Q: A loop proline sits in the middle of this site, with side chains from two binder helices gathered around it. The target is a DUF1573 domain-containing protein from Bacteroidales, possibly just one domain of it, and the binder is a 94-residue minibinder.

Target: MKTGLMSMGLIFMVFALRAQDFRIYSVNNGKGDAITISADTLNMGEIYLDNLSQQHGVVLIKLANSGKQPLLIRNVTGCCGTNVKSWPKAPVLPGKQSEIRVEFRIEPKPQRISRTVTIESNAQGKPVSTIHIVGVVMQRRQPNELLL

Starting binder: GKQAKLRFFRRELRKAKAHLKRQQAKLARDIAEGKSPEKIAATRNLVFLADILIAFSNYLIELTENDGDPDELEEYTEAMKIMAATYDALDAAN

Predicted complex (target, then binder):
């Protein structure tokens, strides 16, 4: 164990725990459509009612451990009927990737979608990260406009 | 073998759980006794490391019981051993 145990990594790893970080790098809905990532916001965009499916309410969040220490996600919770179906229970090693699956019901009516997902972890000395999921369910253009 | 690995990981899990309980109790005492912010942070780090060791041990037990990917098993075992050594070194210094 002389090289791995006695490396500078042993002591540096302890101090680097406070600088732990993760990055959300890809988000898709249940249909495989990409969801736009902007800072802490996941924007589903516009969904027309005639194309609405329950798969639009499935959100697959891929994250990577961009830090040098294991990432431990302690809990993931959703607000207001947002169900967290799965999240990594094992530590995510540096440079490795994992996935959080979230599901919520989208009622079949014009509406704005606004949901939150809260991630408790050892990232960045910030134990709680809040992610916003937004979008708009739109009705079709009215038939009168199409007849003009 | 599989049974030897399970005995090792189960022992590590028991040790990590004991570490967590001891450091949580120490953290409460450090706060109540008004220890320096540096001392309190060091004890919080040990609580955190114990949590990580529990998570590693549980995953390695599950992976071993389910005949999981041997490359993943080796990678996570090495990572756990490094974190355990880190815990021991910091605990001794604190």
């Amino acid at each position: 164990m002389k090289t791995g145990l006695m490396s500078m990594g042993l002591i540096f790893m302890v101090f680097a725990l406070r600088a732990q970080d993760f990055r959300i790098y890809s988000v898709n809905n249940g249909k495989g459509d990409a969801i736009t990532i902007s800072a802490d916001t996941l924007n589903m965009g516009e969904i027309y009612l005639d194309n609405l499916s329950q798969q639009h309410g499935v959100v697959l969040i891929k994250l990577a451990n961009s830090g040098k220490q294991p990432l431990l996600i302690r809990n993931v919770t959703g607000c207001c009927g947002t169900n967290v179906k799965s999240w990594p229970k094992a530590p995510v090693l540096p440079g490795k990737q994992s996935e959080i699956r979230v599901e919520f019901r989208i009622e079949p009516k014009p509406q704005r979608i606004s949901r939150t997902v809260t991630i408790e972890s050892n990232a960045q000395g910030k134990p709680v990260s809040t992610i916003h999921i937004v979008g708009v369910v739109m009705q079709r253009r009215q038939p009168n406009e199409l007849l003009l | 073998g599989k049974q030897a690995k399970l005995r090792f990981f189960r022992r590590e899990l028991r040790k990590a759980k004991a570490h967590l309980k001891r450091q949580q109790a120490k953290l409460a005492r450090d706060i109540a006794e008004g220890k320096s912010p540096e001392k309190i942070a060091a004890t919080r780090n040990l609580v955190f490391l114990a949590d990580i060791l529990i998570a590693f041990s549980n995953y390695l037990i599950e992976l071993t019981e389910n005949d999981g990917d041997p490359d993943e098993l080796e990678e996570y075992t090495e990572a756990m051993k490094i974190m355990a050594a880190t815990y021991d070194a910091l605990d001794a210094a604190n």

How do they meet?

A: Every structure and every effect on binding described here is computed, not measured. That proline is target P91, touched by binder A55 and F56 from helix 2 and Y76 from helix 3. Target P70, L72, A90 and L93 extend the nonpolar patch, while binder D51 and E75 form salt bridges with target R74 and K96, respectively. Each trial is compared with the best design so far, called the reference.

Q: What does A85D do? Binder A85, in helix 3, has no steady contact with the target.

A: Predicted affinity is essentially unchanged, and the start remains the reference. The aspartate finds no partner either, which probably explains why its charge is tolerated.

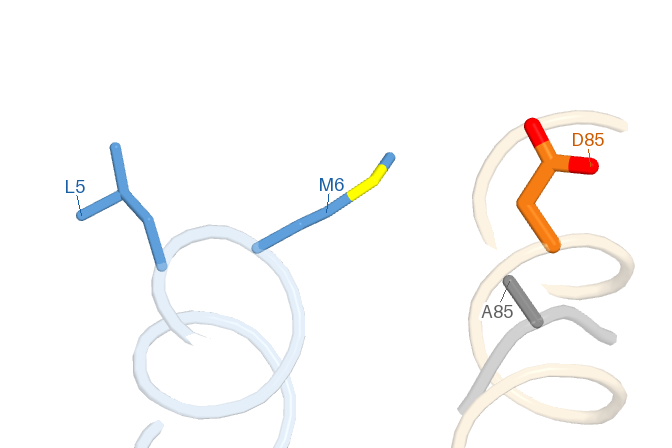
A85D near target L5 and M6, with the old side chain in gray, the new one in orange and target residues in blue. Each close-up shows one of several predicted models, with close polar atoms joined by dashes; some don't hold up in repeat predictions, and the text doesn't count them.

Q: In helix 2, I52 rests on target L72, and F56 covers target P70, P91 and L93. How does I52V+F56V fare?

A: It scores below the reference and is dropped. The binder shifts, leaving V52 on target P70 and V56 on target P91 alone, while binder A55 picks up target L72. The smaller valines probably cover the patch less fully, though the trial cannot apportion the loss between them.

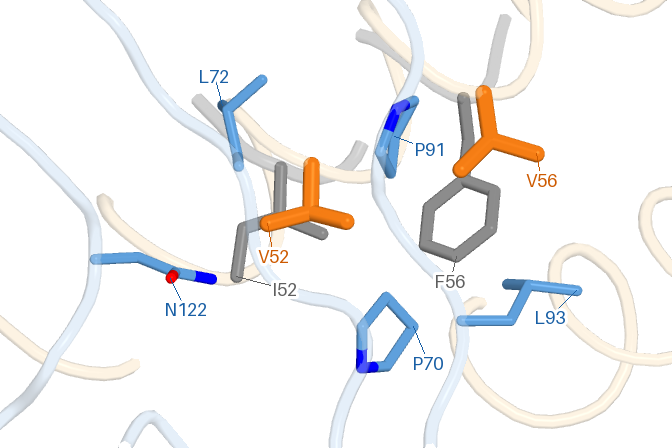
I52V+F56V with target P70, L72, P91, L93 and N122.

Q: And E75W+A85W? Binder E75 lies against target L93 and pairs with target K96, while A85 is free of the target.

A: Predicted affinity falls sharply, and neither mutation is kept. The variant has no reliable placement, so its contacts are unknown. Losing the salt bridge is a plausible cause, but the tryptophan at 85 could also contribute.

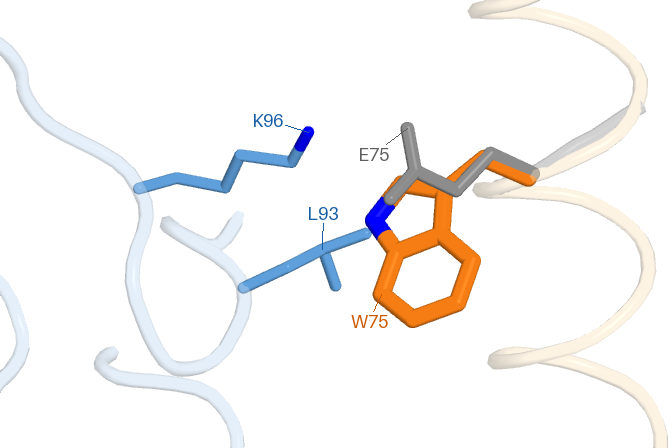
E75W laid onto the earlier design's pose, beside target L93 and K96.

Q: Binder Y76 touches target P91 and L93 and hydrogen-bonds to the proline's backbone. What happens with Y76M?

A: The predicted effect is negative, so tyrosine stays. How this variant sits is uncertain. Methionine has neither a flat ring nor a hydroxyl, which suggests that a merely nonpolar side chain is not enough here.

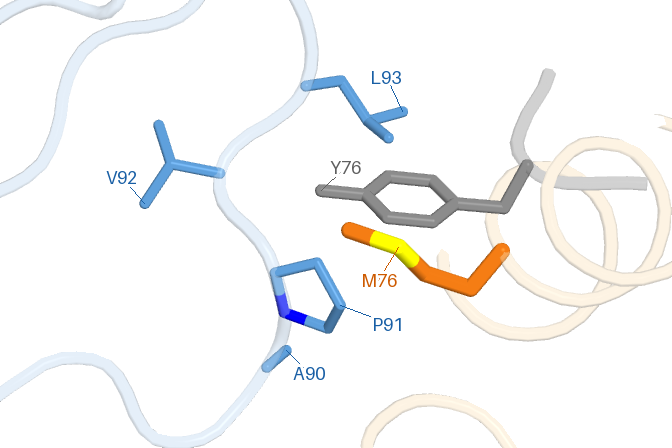
Y76M beside target A90, P91, V92 and L93.

Q: What about D51G+E78W? D51 in helix 2 pairs with target R74, and E78 in helix 3 has no lasting target contact.

A: The pair is predicted to destabilize the complex greatly and is discarded. No dependable binding arrangement emerges. Glycine cannot form the salt bridge and tends to loosen helices, so it is the likelier cause, although its effect is not isolated.

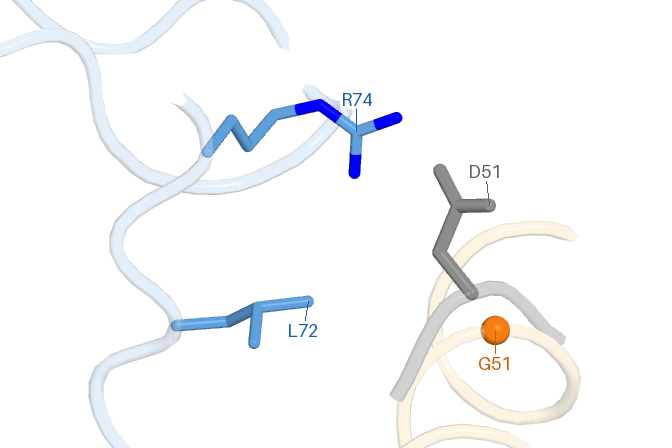
D51G with target L72 and R74.

Q: F48, in helix 2, leans on target R74. How does F48T compare?

A: It scores above the reference and takes its place. T48 hydrogen-bonds to target R74, so a small polar side chain seems to suit the arginine better than the ring does.

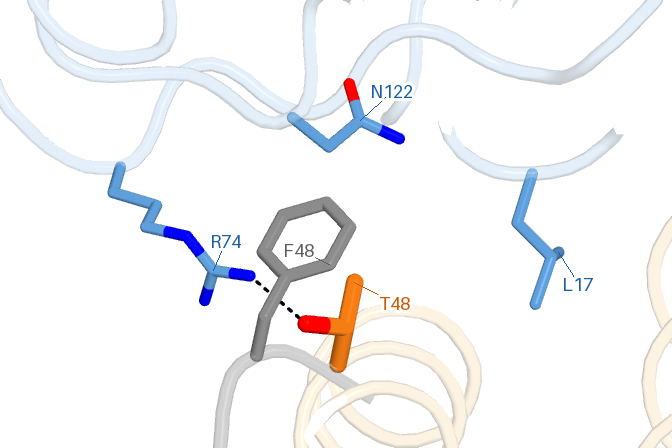
F48T among target L17, R74 and N122.

Q: With T48 in place, what does D51E do to the binder's salt bridge with target R74?

A: Predicted affinity rises, and the reference now carries F48T+D51E. E51 keeps the salt bridge. The contacts alone do not explain the gain, but glutamate's extra methylene may let the charges meet with less strain.

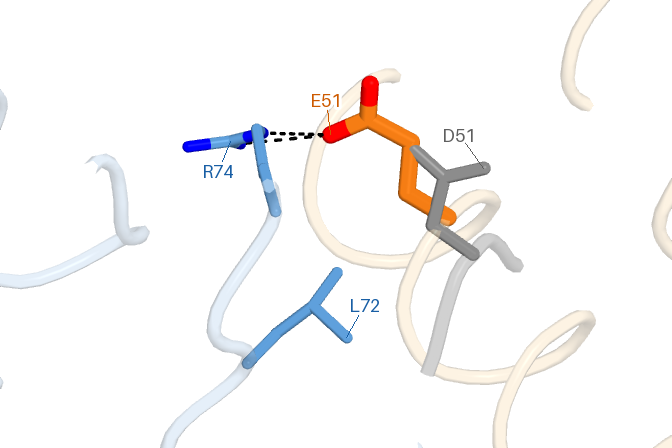
D51E beside target L72 and R74.

Q: In this reference, L90 near the end of helix 3 touches target L10. What comes of L90V?

A: It scores about level and is not adopted. The binder shifts, and V90 only grazes target F12, suggesting that the leucine's contact contributes little.

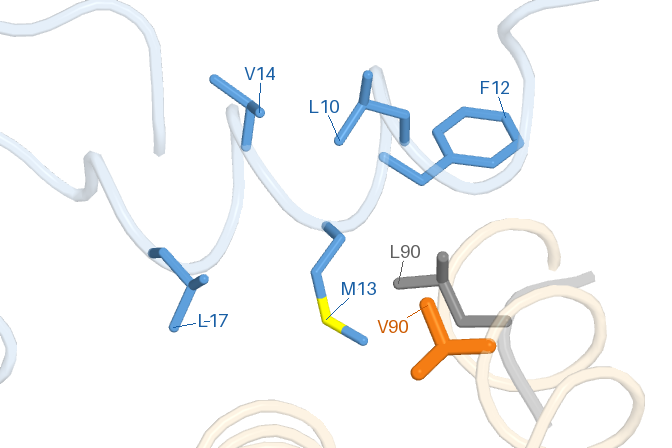
L90V with target L10, F12, M13, V14 and L17.

Q: N45F+A55D changes two helix 2 residues, N45 against target L17 and A55 against target P91. What is the result?

A: The variant is far inferior by the score and is set aside. It cannot be placed on the target with confidence. Aspartate at 55 would press a charge against a nonpolar proline ring, a likely penalty, but F45 may share the responsibility.

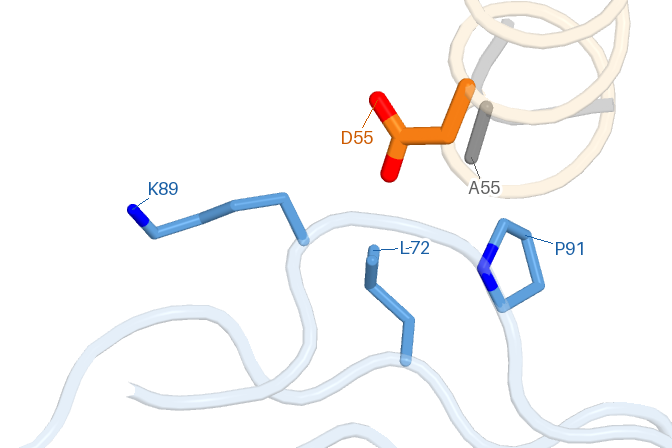
A55D near target L72, K89 and P91.

Q: Further along helix 2, Y59 sits against target A90. How does Y59M do?

A: Predicted affinity falls, so the reference stands. M59 still reaches target A90, but binder Y76 loses its packing against target P91. A ring at 59 may support this edge of the interface better than a flexible chain.

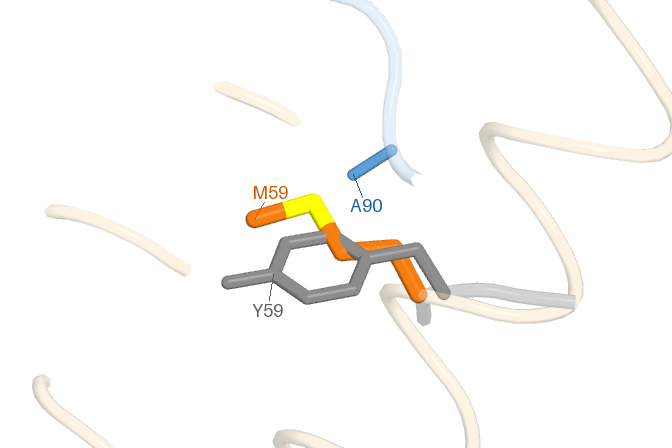
Y59M next to target A90.

Q: What about N45Q alone, at the binder residue that meets target L17?

A: The predicted effect is neutral, and asparagine stays. Q45 just brushes target R18, so the exact reach of this amide appears unimportant.

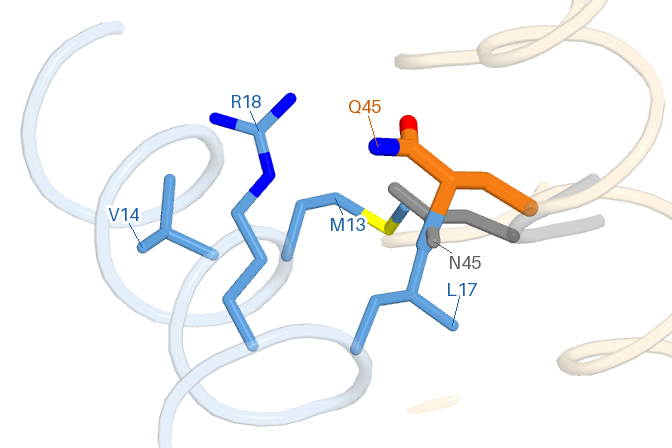
N45Q with target M13, V14, L17 and R18.

Q: And Y59I, which swaps the tyrosine on target A90 for a branched side chain?

A: It is predicted to destabilize the complex and is not kept. I59 holds the contact with target A90, yet binder Y76 again stops packing against target P91. With two aliphatic replacements behaving alike, hydrophobicity alone seems insufficient at 59.

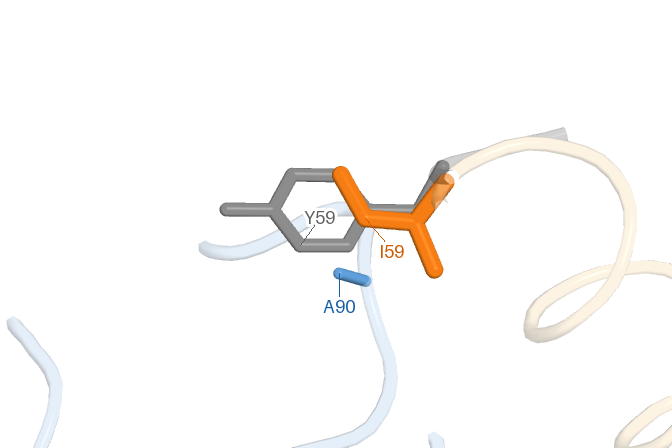
Y59I next to target A90.

Q: The methyl group of binder A55 meets target P91. What does A55F bring?

A: It scores far below the reference, so alanine remains. F55 touches target L72 and R74 as well as P91, which shows that wider contact need not mean a better fit. The ring probably crowds a spot where the helix must lie close, and it may disturb the arginine that binder T48 and E51 engage.

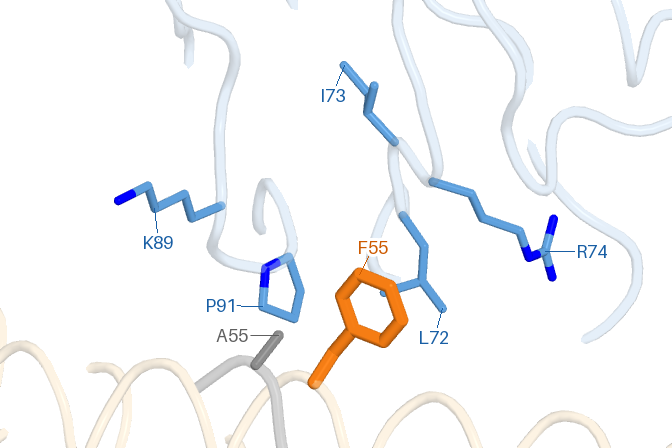
A55F among target L72, I73, R74, K89 and P91.

Q: Returning to binder L90 and its contact with target L10, what does L90M do?

A: Predicted affinity hardly moves, and the reference is unchanged. M90 makes only glancing contact with target V14, so its flexibility apparently adds little.

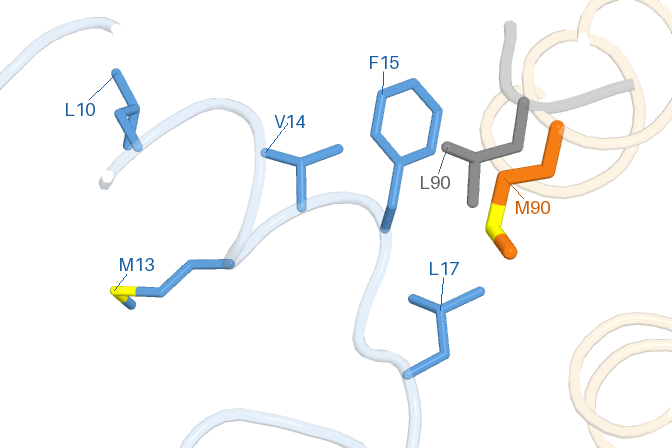
L90M with target L10, M13, V14, F15 and L17.

Q: And L90F, with a ring replacing that same leucine on target L10?

A: It scores on a par with the reference, which keeps leucine. F90 does settle against target V14. Since valine, methionine and phenylalanine all match leucine, this position seems indifferent to which of these nonpolar shapes it holds.

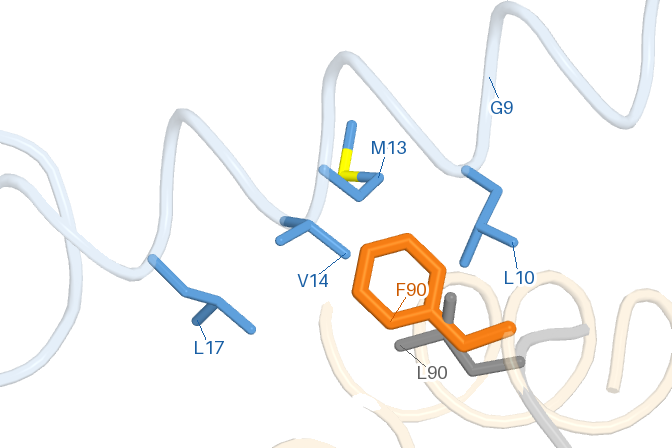
L90F with target G9, L10, M13, V14 and L17.

Q: Binder Y59 touches target A90, and M83 in helix 3 lies on target P70. How does Y59H+M83T fare?

A: The predicted effect is positive, and both mutations join the reference. H59 keeps the contact with target A90, T83 scarcely reaches target P70, and binder T48 gains packing against target N122. Histidine preserves a flat ring, which methionine and isoleucine lack, and the smaller threonine may let the binder settle differently. Neither mutation is tried alone, so the gain belongs to the pair.

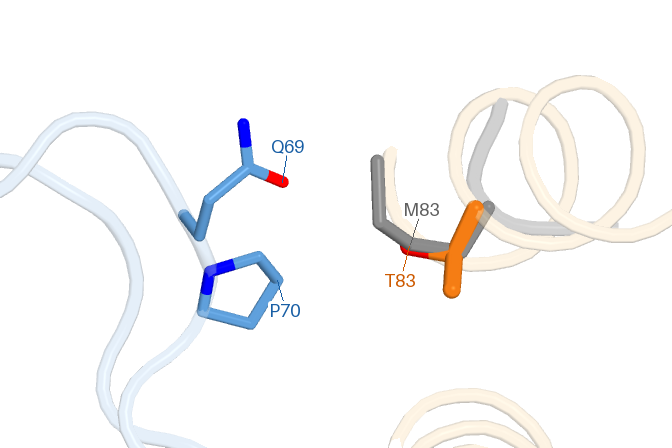
M83T beside target Q69 and P70.

Q: What about T77F+M80F, at two helix 3 positions without steady target contacts?

A: Predicted affinity stays about the same, and the pair is not carried forward. Neither phenylalanine engages the target, so the added nonpolar surface presumably has nothing there to cover.

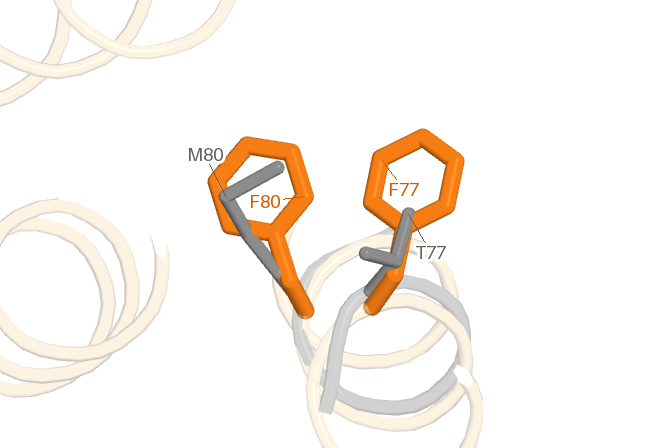
T77F+M80F with the old binder laid onto the new pose and no target residue close enough to be drawn.

Q: Which design comes out best overall?

A: The one carrying F48T+D51E+Y59H+M83T. It is far superior to the start by the score, and its interface is predicted with confidence.

Final binder: GKQAKLRFFRRELRKAKAHLKRQQAKLARDIAEGKSPEKIAATRNLVTLAEILIAFSNHLIELTENDGDPDELEEYTEAMKITAATYDALDAAN

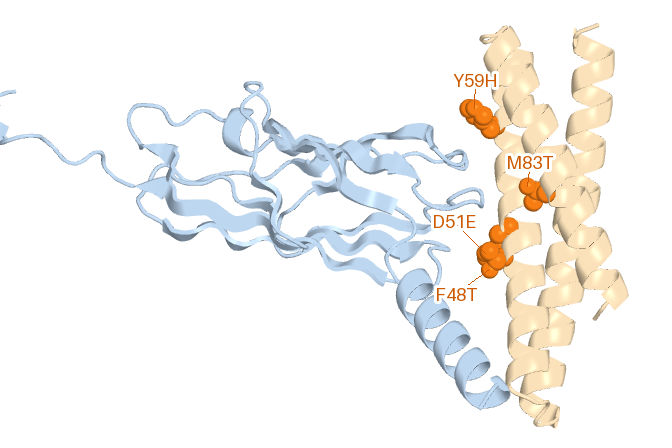
The whole final complex, with the target in pale blue, the binder in pale orange and side chains that differ from the start as orange spheres.

Q: What does this target want from a binder?

A: The predictions favor a closely fitted nonpolar center with polar partners at its edges. In the center, binder I52 and F56 together cover target P70, L72, P91 and L93, with a small A55 against target P91 and A79 against target L93. Binder Y76 offers a ring to target L93 and a hydrogen bond to the backbone of target P91. Its packing on that proline is absent from the final design, so losing that contact cannot fully explain Y59M and Y59I.

At the edges, target R74 is best served by threonine at binder position 48 and glutamate at 51, while binder E75 pairs with target K96. The predictions lean toward a ring at binder position 59, with histidine favored in combination with threonine at 83. The mutations at binder 77, 80 and 90 make little difference, as do N45Q and A85D.

The predictions disfavor bulk at binder position 55, shrinking 52 and 56 together, aliphatic side chains at 59 and methionine at 76. On the less direct evidence of paired mutations, they also argue against putting a negative charge at 55 or removing the acid at 51 or 75.